# A minibinder against alpha-ribazole phosphatase

An arginine on one helix of bacterial alpha-ribazole phosphatase stood out at this site, because the starting minibinder formed salt bridges to it from separate helices. The binder had 73 residues, arranged as three helices and a C-terminal tail. All structures and effects reported here came from computational prediction, not from measurement.

Target sequence: MQLYLIRHPTPQVAMGICYGRTDLALAGDVAAAAARIAPQLPTQAPLFTSPLQRCRQLADALHPAPRSDPRLREMNFGAWEMRPWNQIQREALDGWAADPLGYAPPGGESVAQLQARVQDFVMELRREGLEHAALVTHAGVLKVIVGHSRQLPAREWMALKFEYESVICVSIQ

Starting binder: MTLDEVREILERFERRAERAPPEIRDVAMPYINRAIDLAERILARGEVTPEDEKELESLYAVIGGPMLDYPPR

Predicted starting complex, target first:
């Protein structure tokens, strides 16, 4: 299956703010973003989206009937959400650095939990027997999918970067 | 992990830190310094232990990736 991975456009948020699950608005013109992305997609491919508005609004502009799935949401940073990164306590960041896959911010989720729900979604998607599909989602989700597709170790896929509005095609067997 | 991979990880980490806003770089600096010190000790010793690899991977994955996940400038 060829999977077209799309990172949402730039959200309306100040630089240096931690966010994931927070339902941020988009900063720019969704129609213009869709016009740049649409030529890179296969015609008539099913489109799946995170339910968060920064993804859903783009998905609605790209496809007449996007399929929303909560497993495509960004990592939930819990109590860290909407705080400046420089105001998160050092002890909490030390805990995360000591266990990057297993540590969860208070009321949030770990990277391992993100990985599990994204892999569960991809496994279910494969069972549909689709040749092509498109996903409008977030950087954390892209890391998991691209990392698995490229057989990258955790250190490499956790550090992957994706530009806003980028489109990446991966093969999922 | 090889010594060349250690050098590559360090270079990528430093580039990402330089491109980050000061607010993020200041938070990351203690972890950047730990990673630099560790990488220099590994390179001087000429070998990577399993403990070295685990610590370097943790620092790289958490601080080098998620905290510095900004659009290119």
């Amino acid at each position: 299956m060829q999977l077209y991975l799309i990172r949402h456009p730039t959200p309306q948020v100040a630089m240096g703010i931690c966010y994931g699950r927070t339902d941020l608005a988009l900063a720019g013109d969704v129609a213009a973003a869709a016009a740049r992305i649409a030529p890179q997609l296969p015609t008539q491919a099913p489109l799946f989206t995170s339910p968060l508005q920064r993804c859903r609004q783009l998905a609605d502009a790209l496809h007449p009937a996007p399929r929303s799935d909560p497993r495509l949401r960004e990592m939930n940073f819990g109590a860290w959400e909407m705080r400046p990164w420089n105001q998160i306590q050092r002890e909490a960041l030390d805990g995360w650095a000591a266990d990057p896959l297993g540590y969860a911010p208070p009321g949030g989720e770990s990277v391992a939990q993100l990985q599990a729900r994204v892999q569960d979604f991809v496994m279910e998607l494969r069972r549909e027997g689709l040749e092509h599909a498109a996903l409008v989602t977030h950087a954390g989700v892209l890391k998991v999918i691209v990392g698995h597709s490229r057989q990258l170790p955790a250190r490499e896929w956790m550090a992957l970067k994706f530009e806003y509005e980028s489109v990446i095609c991966v093969s999922i067997q | 992990m090889t010594l060349d991979e250690v050098r590559e990880i360090l270079e990528r980490f430093e580039r990402r830190a330089e491109r980050a806003p000061p607010e993020i770089r200041d938070v990351a600096m203690p972890y950047i310094n730990r990673a630099i010190d560790l990488a220099e000790r590994i390179l001087a010793r000429g070998e990577v232990t399993p403990e070295d690899e685990k610590e370097l991977e943790s620092l790289y994955a958490v601080i080098g990736g998620p905290m510095l996940d900004y659009p290119p400038r």

The arginine was the target's R155, and its partners were binder E5 and E57. Binder helix 2 ran past target N86, R90 and D94, helix 3 met target W96, A97 and P100, and the tail extended toward target K161 and Y164. Each mutant was made from, and compared with, the best design at that point, called the template.

## The tail and the other loops

The mutant carrying R16N, E57D and P71K was predicted to match the template in binding the target. In helix 1, binder R16 had touched target A159 and hydrogen bonded to its backbone, whereas the shorter asparagine held no steady contact. D57 in helix 3 kept the salt bridge to target R155. In the tail, K71 exchanged the proline's contact with target Y164 for a salt bridge to target E163. Elsewhere, binder G64 and L68 gained backbone hydrogen bonds to target K161, and binder R12 lost its salt bridge to target E156. Gains and losses may have cancelled, and the template was kept.

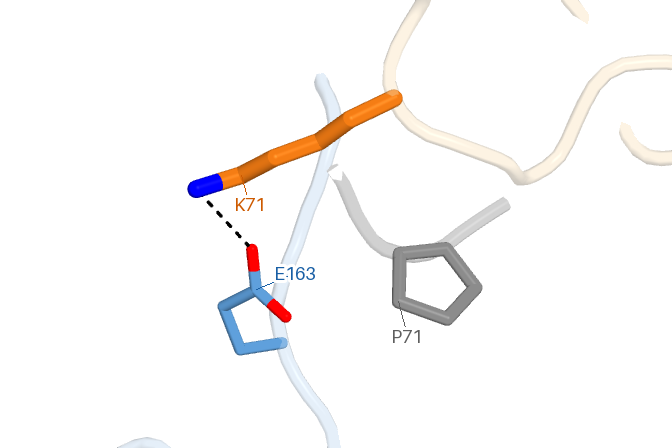
P71K near target E163, with the earlier binder laid onto the new pose, the old side chain in gray, the new one in orange and target residues in blue. Dashes in these pictures mark polar contacts in a single prediction; a bond that most other predictions lack is treated as absent in the text.

For P21R, P30Q and R73M, the predicted call was weaker binding. Binder P21, in the loop after helix 1, had rested on target M15, and P30 in helix 2 on target R90. The terminal R73 had no steady partner. The mutant could not be placed on the target with confidence, so there were no new contacts to compare. Removing prolines may have loosened the local backbone, but no single substitution could be blamed, and all were dropped.

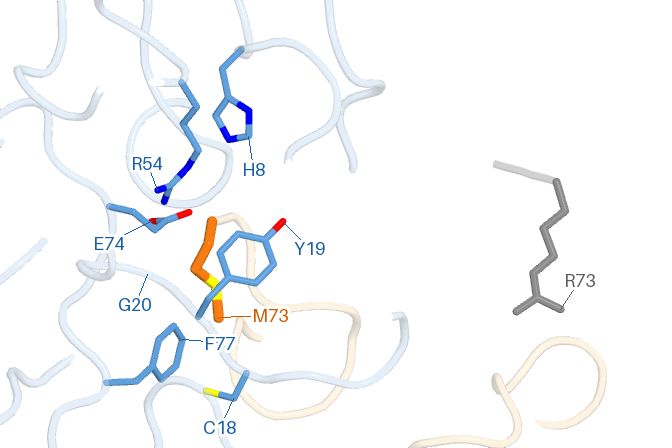
R73M, with the mutant laid onto the template's pose, near target residues including H8, Y19, R54 and E74.

Relative to the template, Y70Q and P71V made the design a far better predicted binder. In the tail, Y70 had used its backbone to hydrogen bond to target K161. Q70 instead bonded to the backbone of target G16 and I17, while V71 left target Y164 and took over the bond to K161. Binder D69 also reached target R7 and A139, although binder R16 and I24 loosened their contact with target A159 and W85, respectively.

The tail appeared to have reseated. A glutamine amide suits exposed loop backbone, and valine has the backbone NH that proline lacks, so either substitution could have contributed. This mutant became the template.

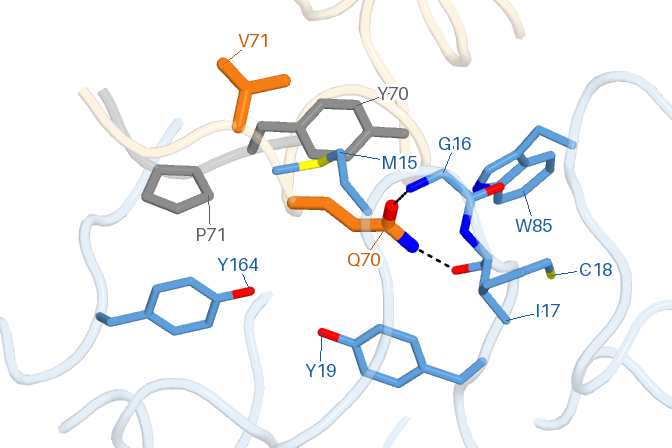
Y70Q and P71V with target M15, G16, I17, Y19, W85 and Y164.

Between the template and the R73K mutant, neither was predicted to bind better. By now the binder's last residue made a backbone hydrogen bond to target E163. Lysine kept that bond and the positive charge, and added some contact with the same glutamate. The substitution was not retained.

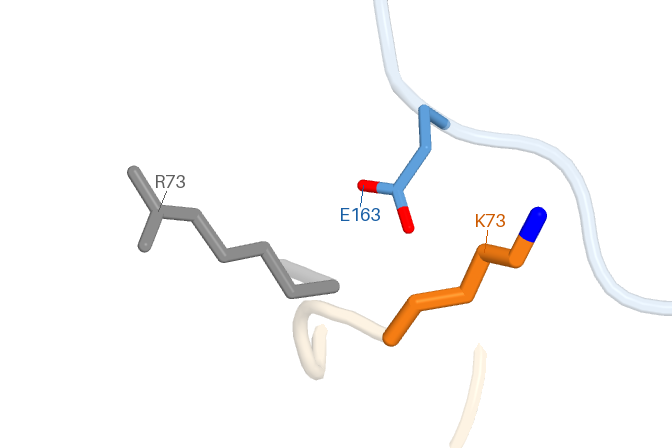
R73K beside target E163.

A mutant carrying P66D and R73K underperformed the template in predicted binding. Binder P66, early in the tail, had nestled among the aromatic rings of target F77, W85 and W96. Aspartate kept F77 and formed a salt bridge to target K143, but lost the tryptophans. K73 still touched target E163, without the backbone bond. Since R73K alone had been neutral, P66D was the likely cause: a new ion pair apparently did not repay putting a carboxylate in an aromatic pocket. The template stayed as it was.

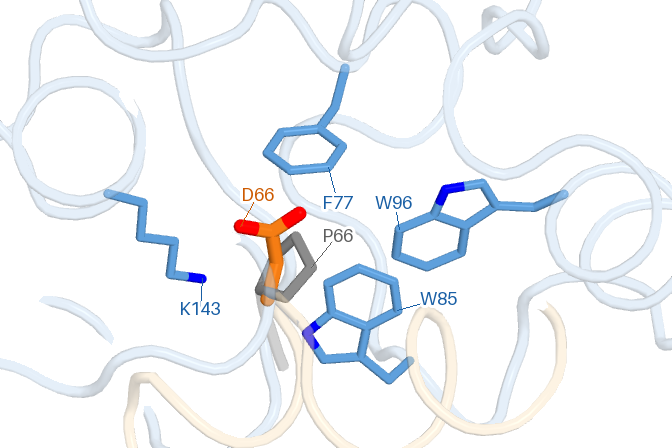
P66D among target F77, W85, W96 and K143.

For L68K alone, the predicted call was far weaker binding. Binder L68, in the middle of the tail, had contributed only a backbone hydrogen bond to target K161, and the lysine mutant had no reliable bound pose. The contacts did not explain so large a loss. The leucine may have helped hold the tail against the binder's own body, or the added charge may have been unwelcome near target K143 and K161. Leucine was kept.

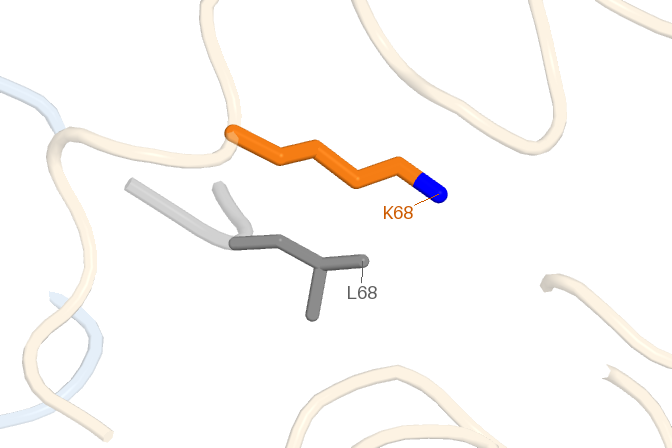
L68K, with no target residue close enough to be drawn.

## Helices 2 and 3 and the loop leading into them

Relative to the template, E57D gave an equivalent predicted binder. This helix 3 position lay against target R155 and formed a salt bridge with it as either glutamate or aspartate, which suggested that side-chain length mattered little. Binder R73 picked up a hydrogen bond to the backbone of target K161 without evident benefit, and E57 stayed.

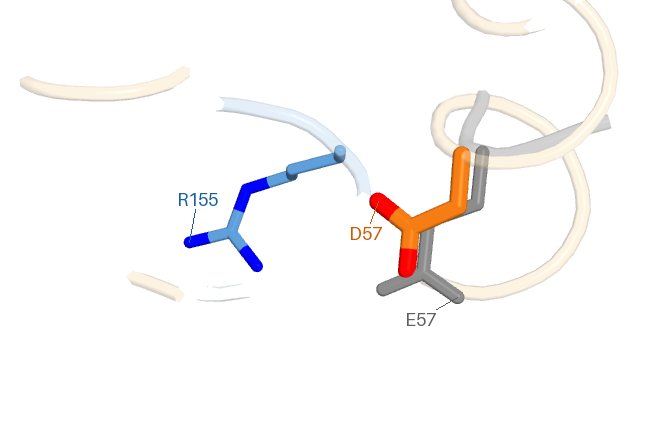
E57D next to target R155.

Of the template and the mutant with S58I and R73Q, the better predicted binder was the template. Binder S58 in helix 3 had hydrogen bonded to the backbone of target A97. Isoleucine touched target A97 and P100 but had no polar group to make that bond. At the tail's end, Q73 kept the backbone bond to target E163 and leaned on target K161, while giving up a positive charge. The lost hydrogen bond was a plausible cause, though the substitutions were not separated. Neither was carried forward.

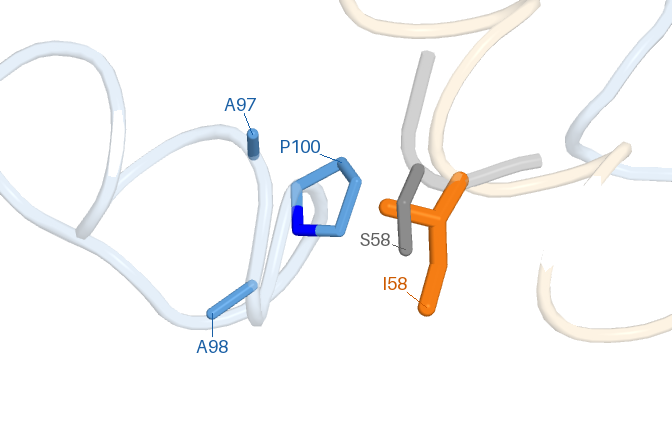
S58I with target A97, A98 and P100.

The mutant carrying P30H and S58N outperformed the template in predicted binding. In helix 2, H30 lay against target R90 as the proline had. N58 hydrogen bonded to the backbone of both target A97 and A98 and touched target P100. Binder E23 and D26 engaged target N86, and binder I24 returned to target W85. Meanwhile, binder M1 left target R155, and binder Q70 lost its bonds to target G16 and I17.

An amide seemed well suited to the backbone at the end of this target helix, but removing a proline from binder helix 2 could also have helped. Both substitutions entered the template.

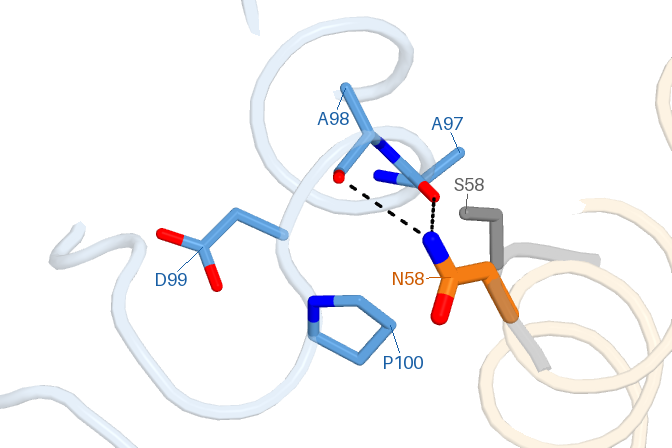
S58N with target A97, A98, D99 and P100.

For P22A, E23D and I24F, all in the loop before helix 2, the predicted call was weaker binding. Position 22 only grazed target N86 as either residue, and D23 preserved the glutamate's contacts with target M15 and N86. The clearest change was at 24, where isoleucine had rested on target W85 and phenylalanine lay on target M15 and G16 instead. Binder Q70 also shifted, from target Y19 and W85 back to G16 and I17. The larger ring may have fitted poorly beside W85, though the loop had also lost a stiffening proline. The mutant was set aside.

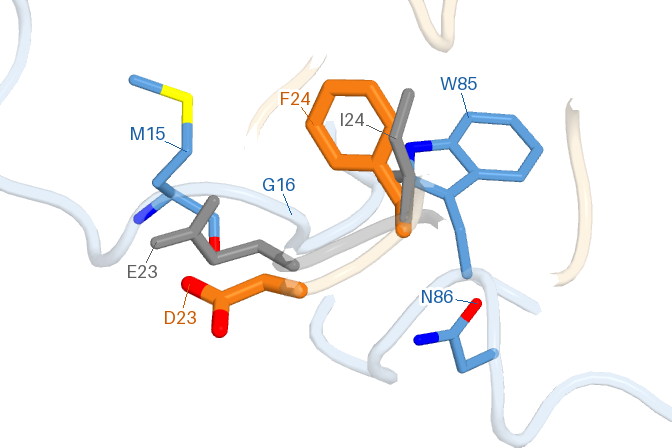
I24F and E23D near target M15, G16, W85 and N86.

Relative to the template, A35G, A61V and L68F made a better predicted binder. Position 35 in helix 2 had no steady target contact before or after, and position 68 in the tail only brushed target K161 as leucine or phenylalanine. In helix 3, V61 kept the alanine's contacts with target P100 and M158 and also reached target R155. Fuller filling of this largely nonpolar patch was a reasonable explanation, but it was not tested alone. The mutant became the template.

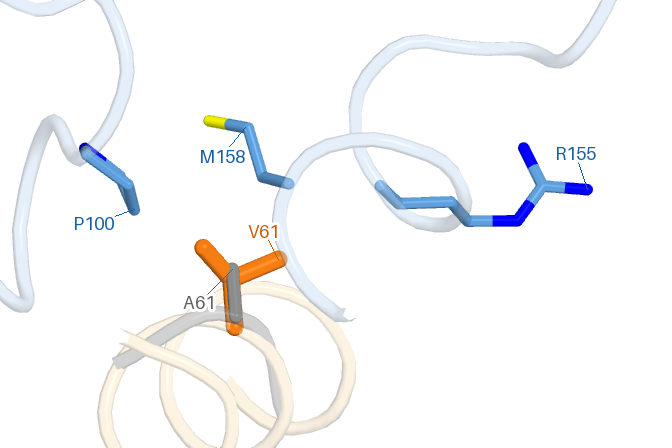
A61V between target P100, R155 and M158.

Of the template and the G64M mutant, the better predicted binder was the mutant. Binder G64, at the end of helix 3, had offered a backbone hydrogen bond to target K143. Methionine gave this up and laid its side chain on target A159. Binder Y60 gained contact with target R155, and binder Q70 with target A14 and M15, while binder Y31, V61 and D69 lost contact with target A97, R155 and A139, respectively. Covering a small nonpolar residue probably helped, and methionine also favors a helix more than glycine does. G64M was carried forward.

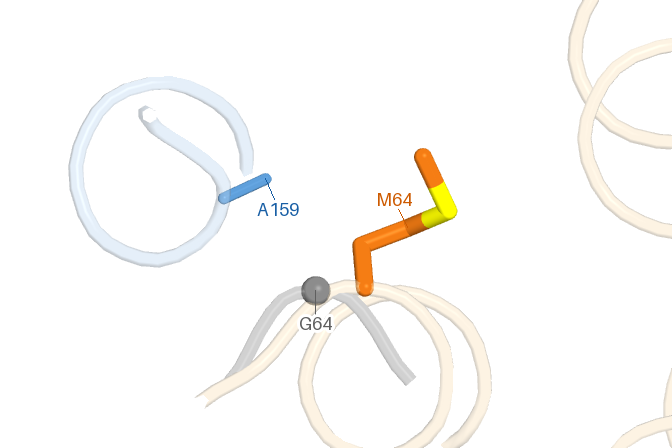
G64M against target A159.

## Helix 1 and the N86 and R155 edges

The mutant carrying E11A and D26E matched the template in predicted binding. Position 11 in helix 1 made no steady contact with the target in either form. At the start of helix 2, E26 kept the backbone hydrogen bond to target N86 but lost the aspartate's additional contact with it. That contact appeared dispensable, and the template was unchanged.

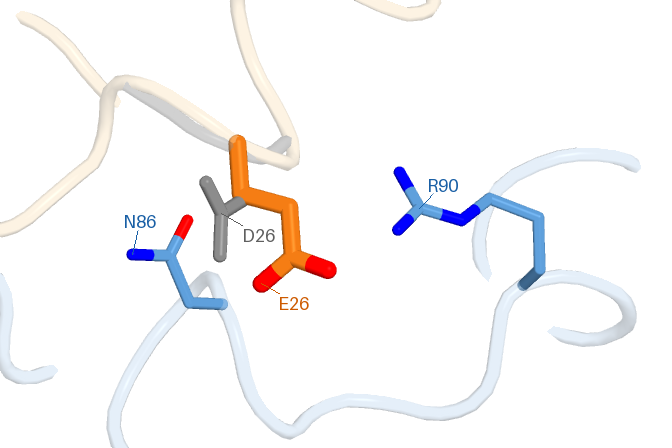
D26E near target N86 and R90.

For D26E with Y60F, the predicted call was no difference. This time E26 touched target N86 without the backbone bond. In helix 3, Y60 had lain against target R155 and A159, whereas F60 held no steady contact. The loop before helix 2 also shifted, with binder P22 and E23 losing their bonds to target N86, E23 moving to target G16 and P84, and binder P21 meeting target M15. These edge contacts seemed able to rearrange at little cost. Neither substitution was kept.

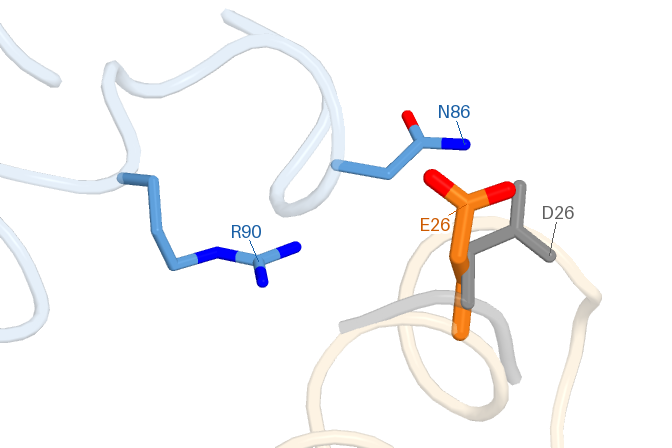
D26E, from the mutant that also carried Y60F, near target N86 and R90.

Relative to the template, E11A and E14R gave an equivalent predicted binder. Neither helix 1 position had a steady target contact before or after, which probably explained why the change in charge had no clear effect. Binder V61 regained contact with target R155, and the template stood.

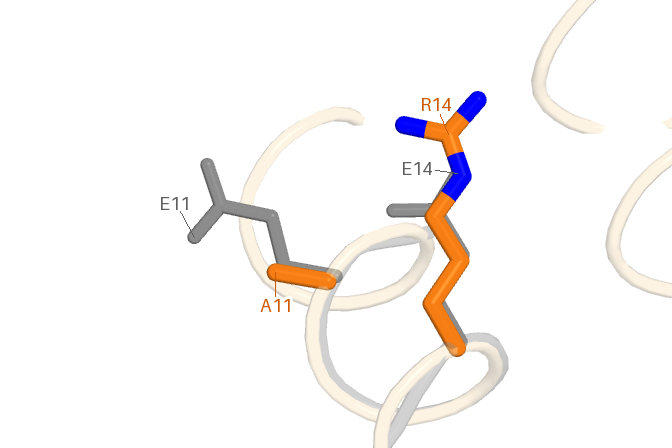
E11A and E14R, with no target residue close enough to be drawn.

## The resulting interface

The best design overall was the template established by G64M. It carried P30H, A35G, S58N, A61V, G64M, L68F, Y70Q and P71V, had a confidently modelled interface, and was predicted to bind far better than the start.

Final binder: MTLDEVREILERFERRAERAPPEIRDVAMHYINRGIDLAERILARGEVTPEDEKELENLYVVIMGPMFDQVPR

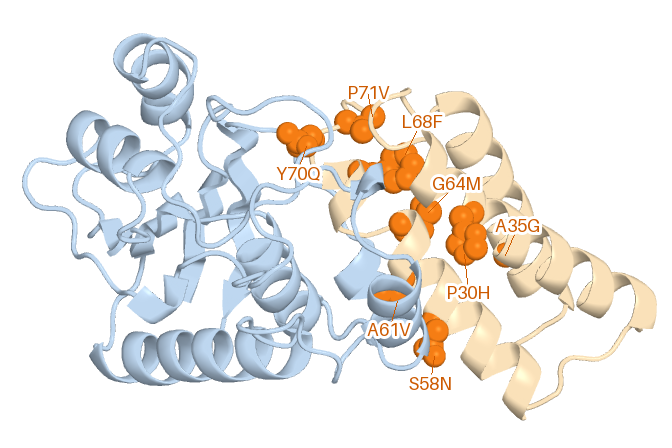
The whole final complex, with the target in pale blue, the binder in pale orange and the side chains that differ from the start as orange spheres.

The predictions favored a nonpolar center, with binder P66 in the pocket of target F77, W85 and W96, binder V61 on target P100 and M158, and binder M64 on target A159. Around it, they favored amides that could reach target backbone, namely binder N58 at target A97 and A98 and binder Q70 at the target's A14 to I17 loop. Binder V71 secured the tail by a backbone bond to target K161. Of these, only M64 was shown to help by itself.

Either acid at binder 57 served target R155. Binder D69 paired with target K143, and binder Y31 and R34 with target D94, though these positions were never varied. Binder positions 11, 14, 26 and 60 tolerated the changes tried.

The predictions argued most clearly against lysine at binder 68, where leucine and phenylalanine were both accepted, and against aspartate at 66. With less certainty, because other substitutions accompanied them, they also disfavored a nonpolar side chain at 58 and an aromatic ring at 24.